Side-chain edits in a minibinder against an ABM domain protein

The target was an ABM domain-containing protein from Pseudomonadota: MTAPITVIAQIKLAKGKTEKDLLTASDAFEVGFASKQPGILRRELVRKPDGTYLDVVKFRSANDMDVVIEKEKTSEICHAFFSVMDMTDEEFEVCQSLKTYE

The starting binder had 89 residues: NPANGNETELEKLARRLKLQMKVTILLHYSDASIAIEKEITRLAREVAAGGGGAEAARVRLIEVVESLDLKTEKAEKAARKLLRFLREN

Folding the sequences together gives this model.
């Protein structure tokens, strides 16, 4: 039985970074890290009206999320992605994924 | 509540994620030695596991983070947020 979860990460740009910098870093993160994680089912990066962003990530399971987070700690690609953000204000919401429609 | 289950499984997962991410953020901004980073990571795993050693690991993790020689405003802010989380959760 699969219990997918959706994590909603609030992202603010680091000082001096632009949305273009974020999109470039997100592309590199997708190619070099996220697409290689079988536990990451979907990512969507969105901009909010207040100019901040959300990274919406669907994980296959809680255990798969734990595996990904452990790998992030030592991944230079992940840390390069983190560097375009101000991670000191980052907030996370963890949700049970109920249905996804395509 | 006859189960005394004040915290759902989803709430436990969220608390575990938030802890691990606050540790990752601190390690991203700090320049702590490899030995100290490994100790912080080990203690965070023990706290996240929630077993019989979790309270001792929480106390020790607070002590380790409080003793860090942090050189930047972002590292100091990351440490303050982790400490607040550990003390409140």

The site combined target helices carrying Asp66, Glu70, Lys73, His79 and Phe82, a loop around Met87, Thr88 and Asp89, and a hydrophobic strand surface at Phe92 and Val94. The binder laid helix 1 across it, with helices 2 and 4 at the edges. All structures and shifts in binding described here came from computation, not measurement. Each mutant was compared with the parent, meaning the best design up to that point.

The first mutant was K18R+T24L, both in helix 1, where binder Lys18 rested against target Phe92 and binder Thr24 against target Phe82. It ranked far worse. The binder took a different pose, with Arg18 still on Phe92 and Leu24 lacking a steady partner. With both edits made together, neither could be singled out.

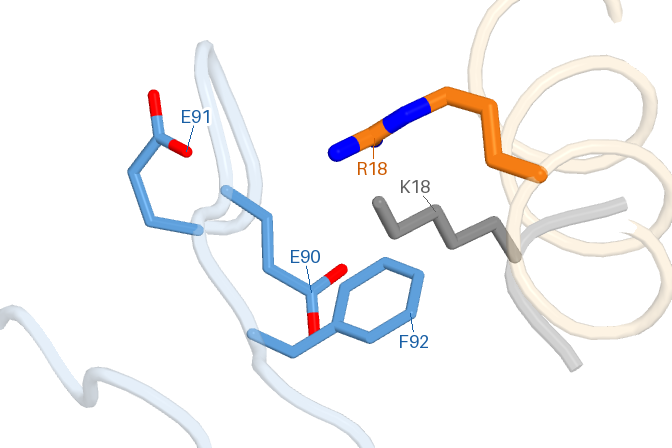
K18R is shown near target Glu90, Glu91 and Phe92, with the old side chain gray, the new one orange and target residues blue. These views use one predicted model apiece and draw its polar contacts as dashes; the text follows the consensus of the predictions, so the two can differ.

Q20E+K74N changed binder Gln20, which hydrogen-bonded to target Lys73, and binder Lys74 in helix 4, which lay against target Thr88. This pair came out far behind in the prediction. The binder could not be placed reliably, so there was no telling whether Glu20 formed the salt bridge with Lys73 that its charge might suggest.

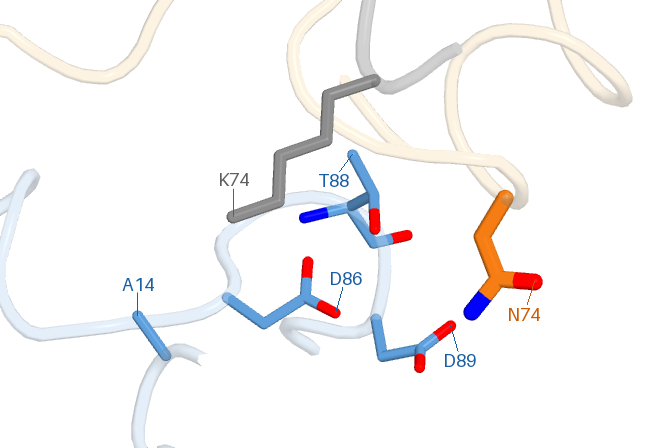
K74N is overlaid on the parent's pose with target Ala14, Asp86, Thr88 and Asp89.

I25S+K77E altered two residues facing the target loop. Binder Ile25 touched Met87, while binder Lys77 hydrogen-bonded to Thr88 and formed a salt bridge with Asp89. The mutant was predicted to bind much more weakly, and no dependable pose emerged. Losing hydrophobic bulk and putting an acid beside Asp89 could each have contributed.

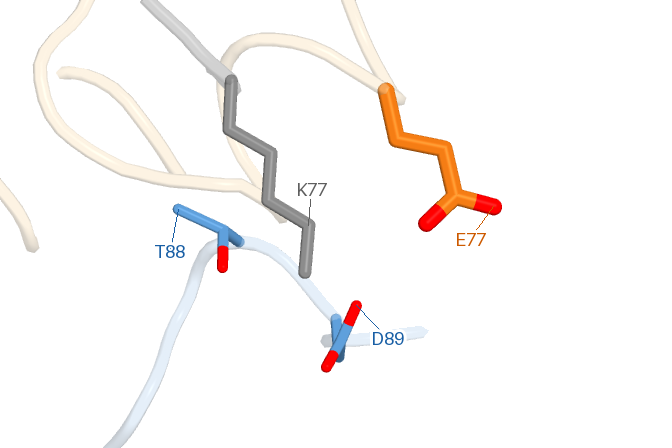
K77E is overlaid on the parent's pose with target Thr88 and Asp89.

I25A, made alone, trimmed the isoleucine on target Met87 to a methyl group. It was expected to reduce affinity sharply, and the binder's placement was uncertain. This helix 1 position probably needed a sizeable nonpolar side chain to reach the methionine.

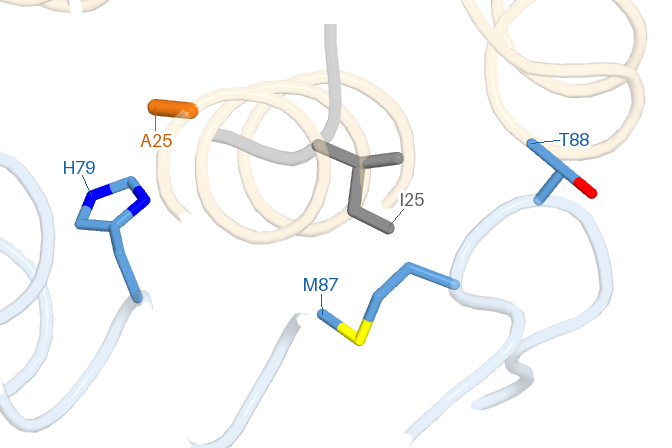
I25A is overlaid on the parent's pose with target His79, Met87 and Thr88.

K74N was then made by itself, replacing the binder lysine that leaned on target Thr88. It ranked far worse, with no convincing docked arrangement. Lysine's long aliphatic stem may have supplied packing that a short, polar asparagine could not. This edit was enough to account for the Q20E+K74N result, leaving the effect of Q20E unknown.

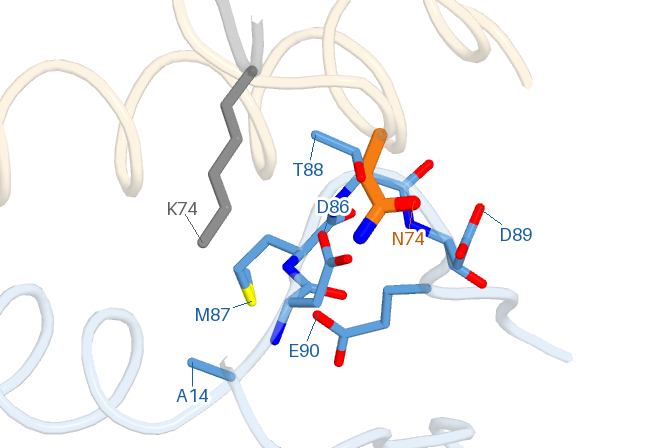
K74N is overlaid on the parent's pose with target Ala14 and Asp86 through Glu90.

Y29F removed the hydroxyl from binder Tyr29, a helix 1 residue that sat against target Met87 and Thr88 and hydrogen-bonded to the Met87 backbone. The prediction put it far behind the parent and gave no trustworthy pose. Since the ring was retained, the missing hydrogen bond was the likely cause.

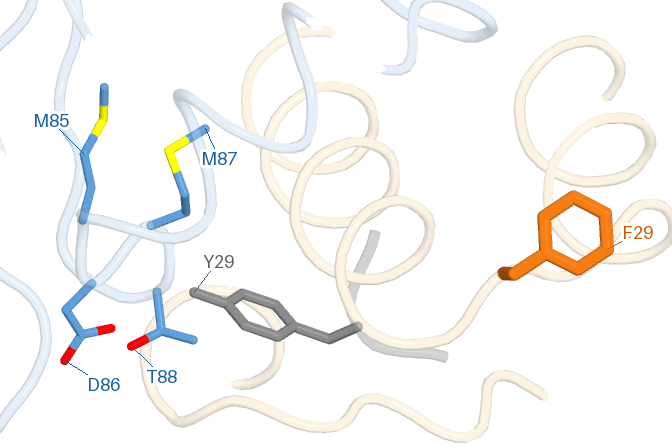
Y29F is overlaid on the parent's pose with target Met85, Asp86, Met87 and Thr88.

T24L on its own exchanged the binder threonine touching target Phe82 for leucine. It was predicted to bind more tightly and became the parent. Leu24 kept Phe82 and also reached target Glu72 and Lys73. Nearby, binder His28 gained contact with target Met87, while binder Met21 lost target Ile69. Leucine is longer, more hydrophobic and better suited to a helix, and it probably filled the space between the target's helices more completely. That pointed to K18R, alone or in combination, as the trouble in the first mutant.

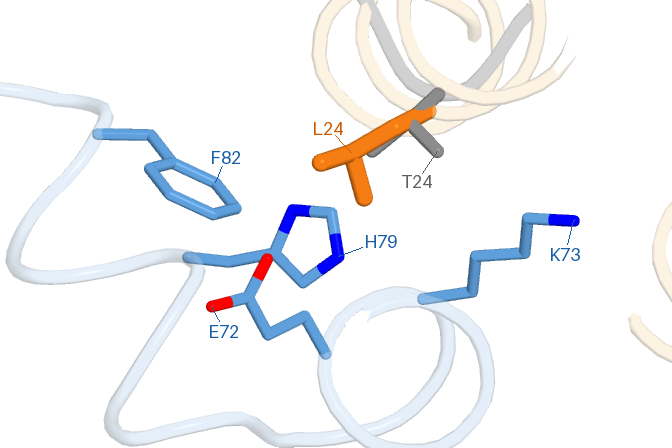
T24L is shown with target Glu72, Lys73, His79 and Phe82.

T41R changed a helix 2 threonine that only grazed target Glu70 and Lys73. The mutant ranked better, so this edit was carried forward with T24L. Arg41 lay against target Lys73 and Thr74, and binder Arg45 added packing to its salt bridge with Glu70. Arg41 made no salt bridge itself, so its reach seemed a likelier explanation than its charge.

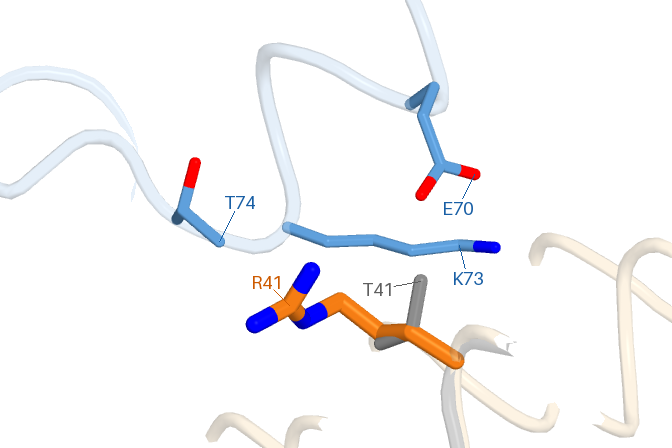
T41R is shown with target Glu70, Lys73 and Thr74.

L24Q+R45P replaced the binder leucine nestled among target Glu72, Lys73 and Phe82, along with the helix 2 arginine paired with target Glu70. Together they were expected to reduce affinity greatly. Gln24 merely brushed target Ile69 and Lys73, and Pro45 had no lasting contact. Binder Leu17 lost target Val7, Ile69 and Val94, and binder Arg41 ended up near the like charge of Lys73. A polar group in a hydrophobic spot, a lost salt bridge and a proline within a helix were all plausible causes.

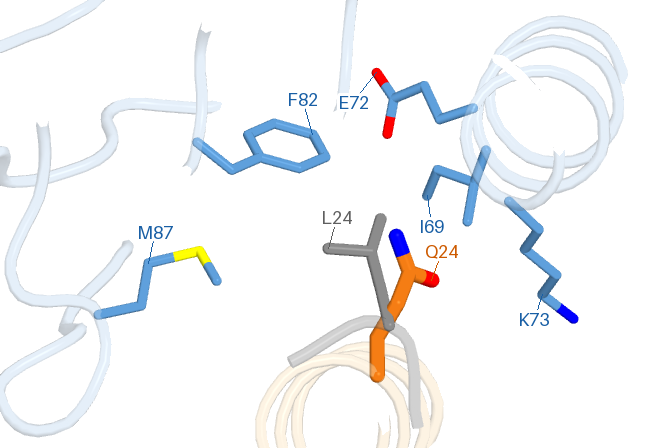
L24Q is shown with target Ile69, Glu72, Lys73, Phe82 and Met87.

L10A shortened a leucine early in helix 1 that touched target Met1, Val94 and Cys95. It came out behind in the prediction. Ala10 made no consistent contact, suggesting that the leucine had helped hold this end of the helix against the target's strand.

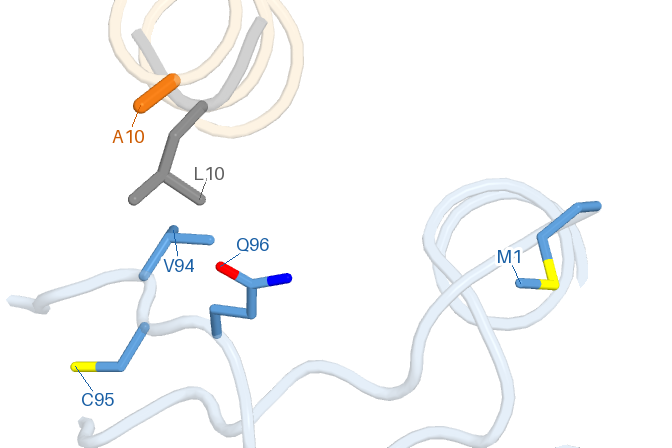
L10A is shown with target Met1, Val94, Cys95 and Gln96.

Y29F was tried again, now alongside Leu24 and Arg41. In this parent, binder Tyr29 still bonded to the backbone of target Met87 and touched Thr88. The mutant ranked far worse. Phe29 only skimmed those residues, binder His28 lost Met87, and binder Lys74 lost Thr88, although binder Lys77 gained a hydrogen bond to that threonine. The hydroxyl appeared to help seat the loop against several binder residues.

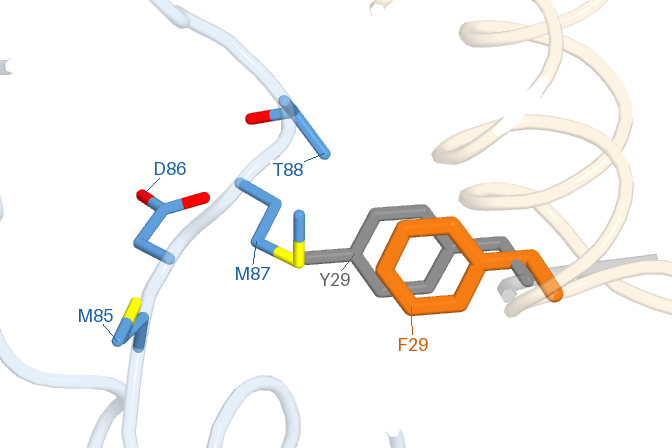
Y29F is shown with target Met85, Asp86, Met87 and Thr88.

I25Y+H28S enlarged one helix 1 residue and shrank another. Binder Ile25 contacted target Met87 and Glu90, while binder His28 hydrogen-bonded to target His79 and also touched Phe82, Ser83 and Met87. The pair was predicted to bind more weakly. Tyr25 kept the isoleucine's partners and added Phe82, but Ser28 retained only some packing with His79. Binder Tyr29 gained hydrogen bonds to the backbone of target Phe82 and Met85, whereas binder Lys74 and Lys81 let go of target Thr88. Losing the histidine ring may have outweighed the gains, though the tyrosine could also have disturbed the loop.

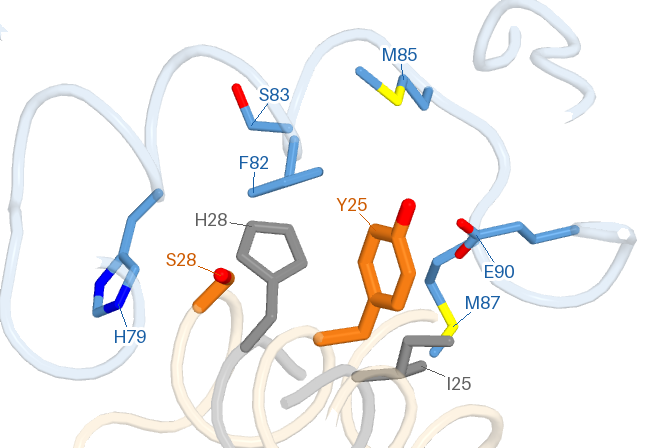
I25Y+H28S is shown with target His79, Phe82, Ser83, Met85, Met87 and Glu90.

Y29W put a larger ring in place of the binder tyrosine that engaged target Thr88 and the Met87 backbone. It fell far behind in the prediction, with no reliable pose. Tryptophan can donate a hydrogen bond, but its bulk and differently placed donor probably could not reproduce the tyrosine's geometry.

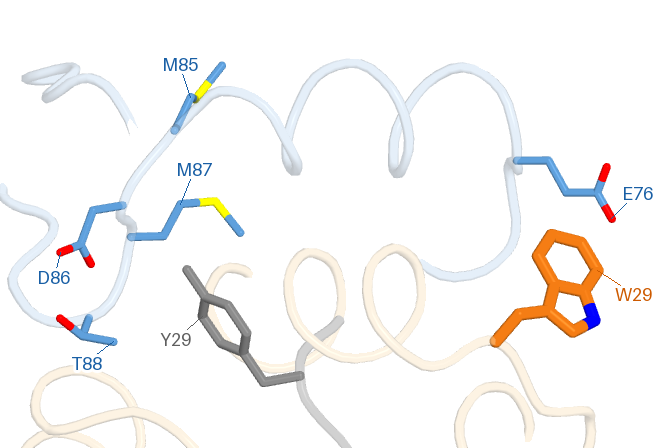
Y29W is overlaid on the parent's pose with target Glu76 and Met85 through Thr88.

K18V swapped the binder lysine lying on target Phe92 for a short, branched residue. Much weaker binding was predicted, and the binder's position was unresolved. Valine may have been too short to cover the ring, and it is less at home in a helix. Length alone seemed insufficient, given the earlier arginine mutant, and the contacts did not explain the apparent preference for lysine.

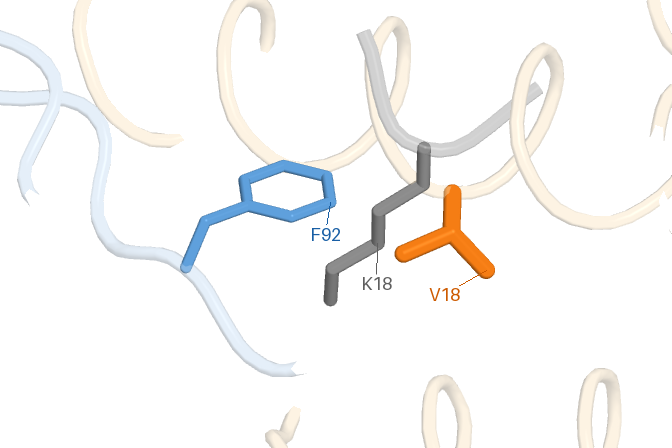
K18V is shown with target Phe92.

A14Y added an aromatic ring in helix 1, where binder Ala14 met target Val94. It ranked about the same, and the parent was kept. Tyr14 touched target Phe92 as well as Val94, so there was apparently room for a large residue, but the added contact brought no predicted benefit.

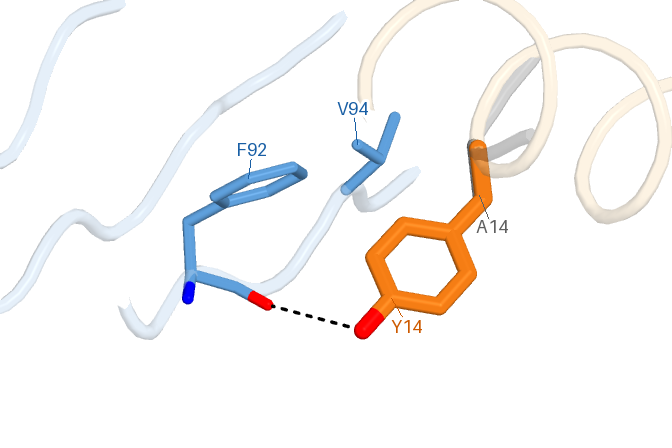
A14Y is shown with target Phe92 and Val94.

R16H replaced the helix 1 arginine that formed a salt bridge with target Asp66. Affinity was expected to stay essentially unchanged, and the edit was not carried forward. His16 sat against Asp66 and hydrogen-bonded to it, while binder Leu10 lost target Met1. One polar interaction seemed able to stand in for the other.

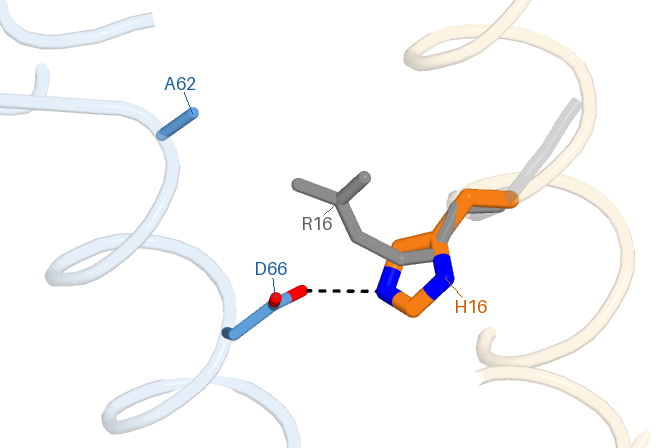
R16H is shown with target Ala62 and Asp66.

L13A+L17A cut back two leucines a turn apart on helix 1. Binder Leu13 touched target Met1, Ile5, Ala62, Met65 and Val94, and binder Leu17 touched target Val7, Met65, Ile69, Phe92 and Val94. The mutant came out ahead in the prediction and became the parent. Ala13 scarcely reached Ala62 and Met65, while Ala17 still met Met65 and Phe92. New packing appeared between binder Glu9 and target Met1, binder Leu10 and target Gln96, and binder Gln20 and target Lys73. Smaller side chains may have let the helix settle more comfortably, but the contacts did not fully explain the gain, and neither edit was tested alone.

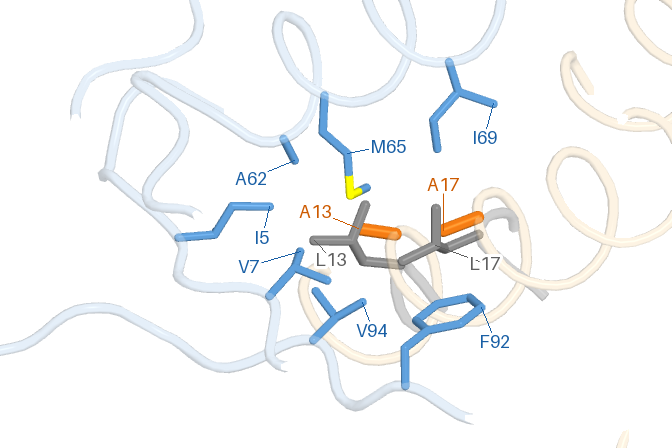
L13A+L17A is shown with target Ile5, Val7, Ala62, Met65, Ile69, Phe92 and Val94.

The best design overall carried L13A+L17A+T24L+T41R, ranked far better than the start, and had a confidently predicted interface. Its sequence was: NPANGNETELEKAARRAKLQMKVLILLHYSDASIAIEKEIRRLAREVAAGGGGAEAARVRLIEVVESLDLKTEKAEKAARKLLRFLREN

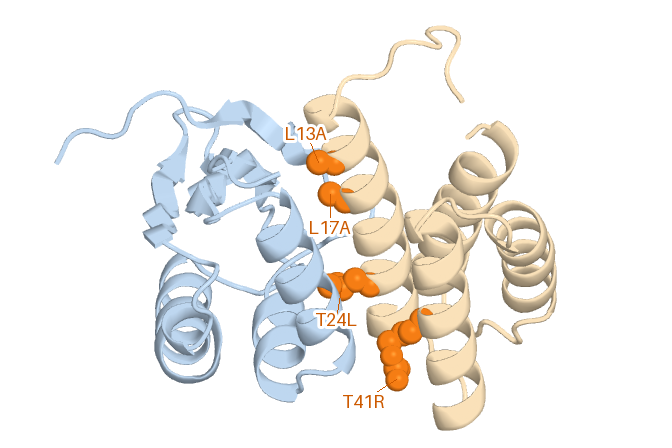
The whole final complex is shown with the target pale blue, the binder pale orange and the side chains that differ from the start as orange spheres.

Taken together, the predictions favored a binder that held the target's Met87 to Asp89 loop closely. That meant tyrosine at binder position 29 for the backbone hydrogen bond, a substantial hydrophobic residue such as isoleucine at 25, and lysine at 74 against Thr88. The best design also kept binder Lys77 and Lys81 paired with target Asp89, binder His28 on target His79, and binder Arg45 on target Glu70, although none of these was edited in isolation.

Elsewhere on the binder, the predictions favored leucine at 24 beside target Phe82, a long arginine at 41 reaching target Lys73 and Thr74, lysine at 18 over target Phe92, and leucine at 10 on the target strand. Alanines at 13 and 17 were preferred as a pair, while 14 tolerated tyrosine and 16 tolerated histidine. The edits to avoid were other aromatics at 29 and shorter side chains at 10, 18, 25 or 74. Arginine at 18, glutamine at 24, serine at 28, proline at 45 and glutamate at 77 were also suspect, though each appeared only in a double mutant.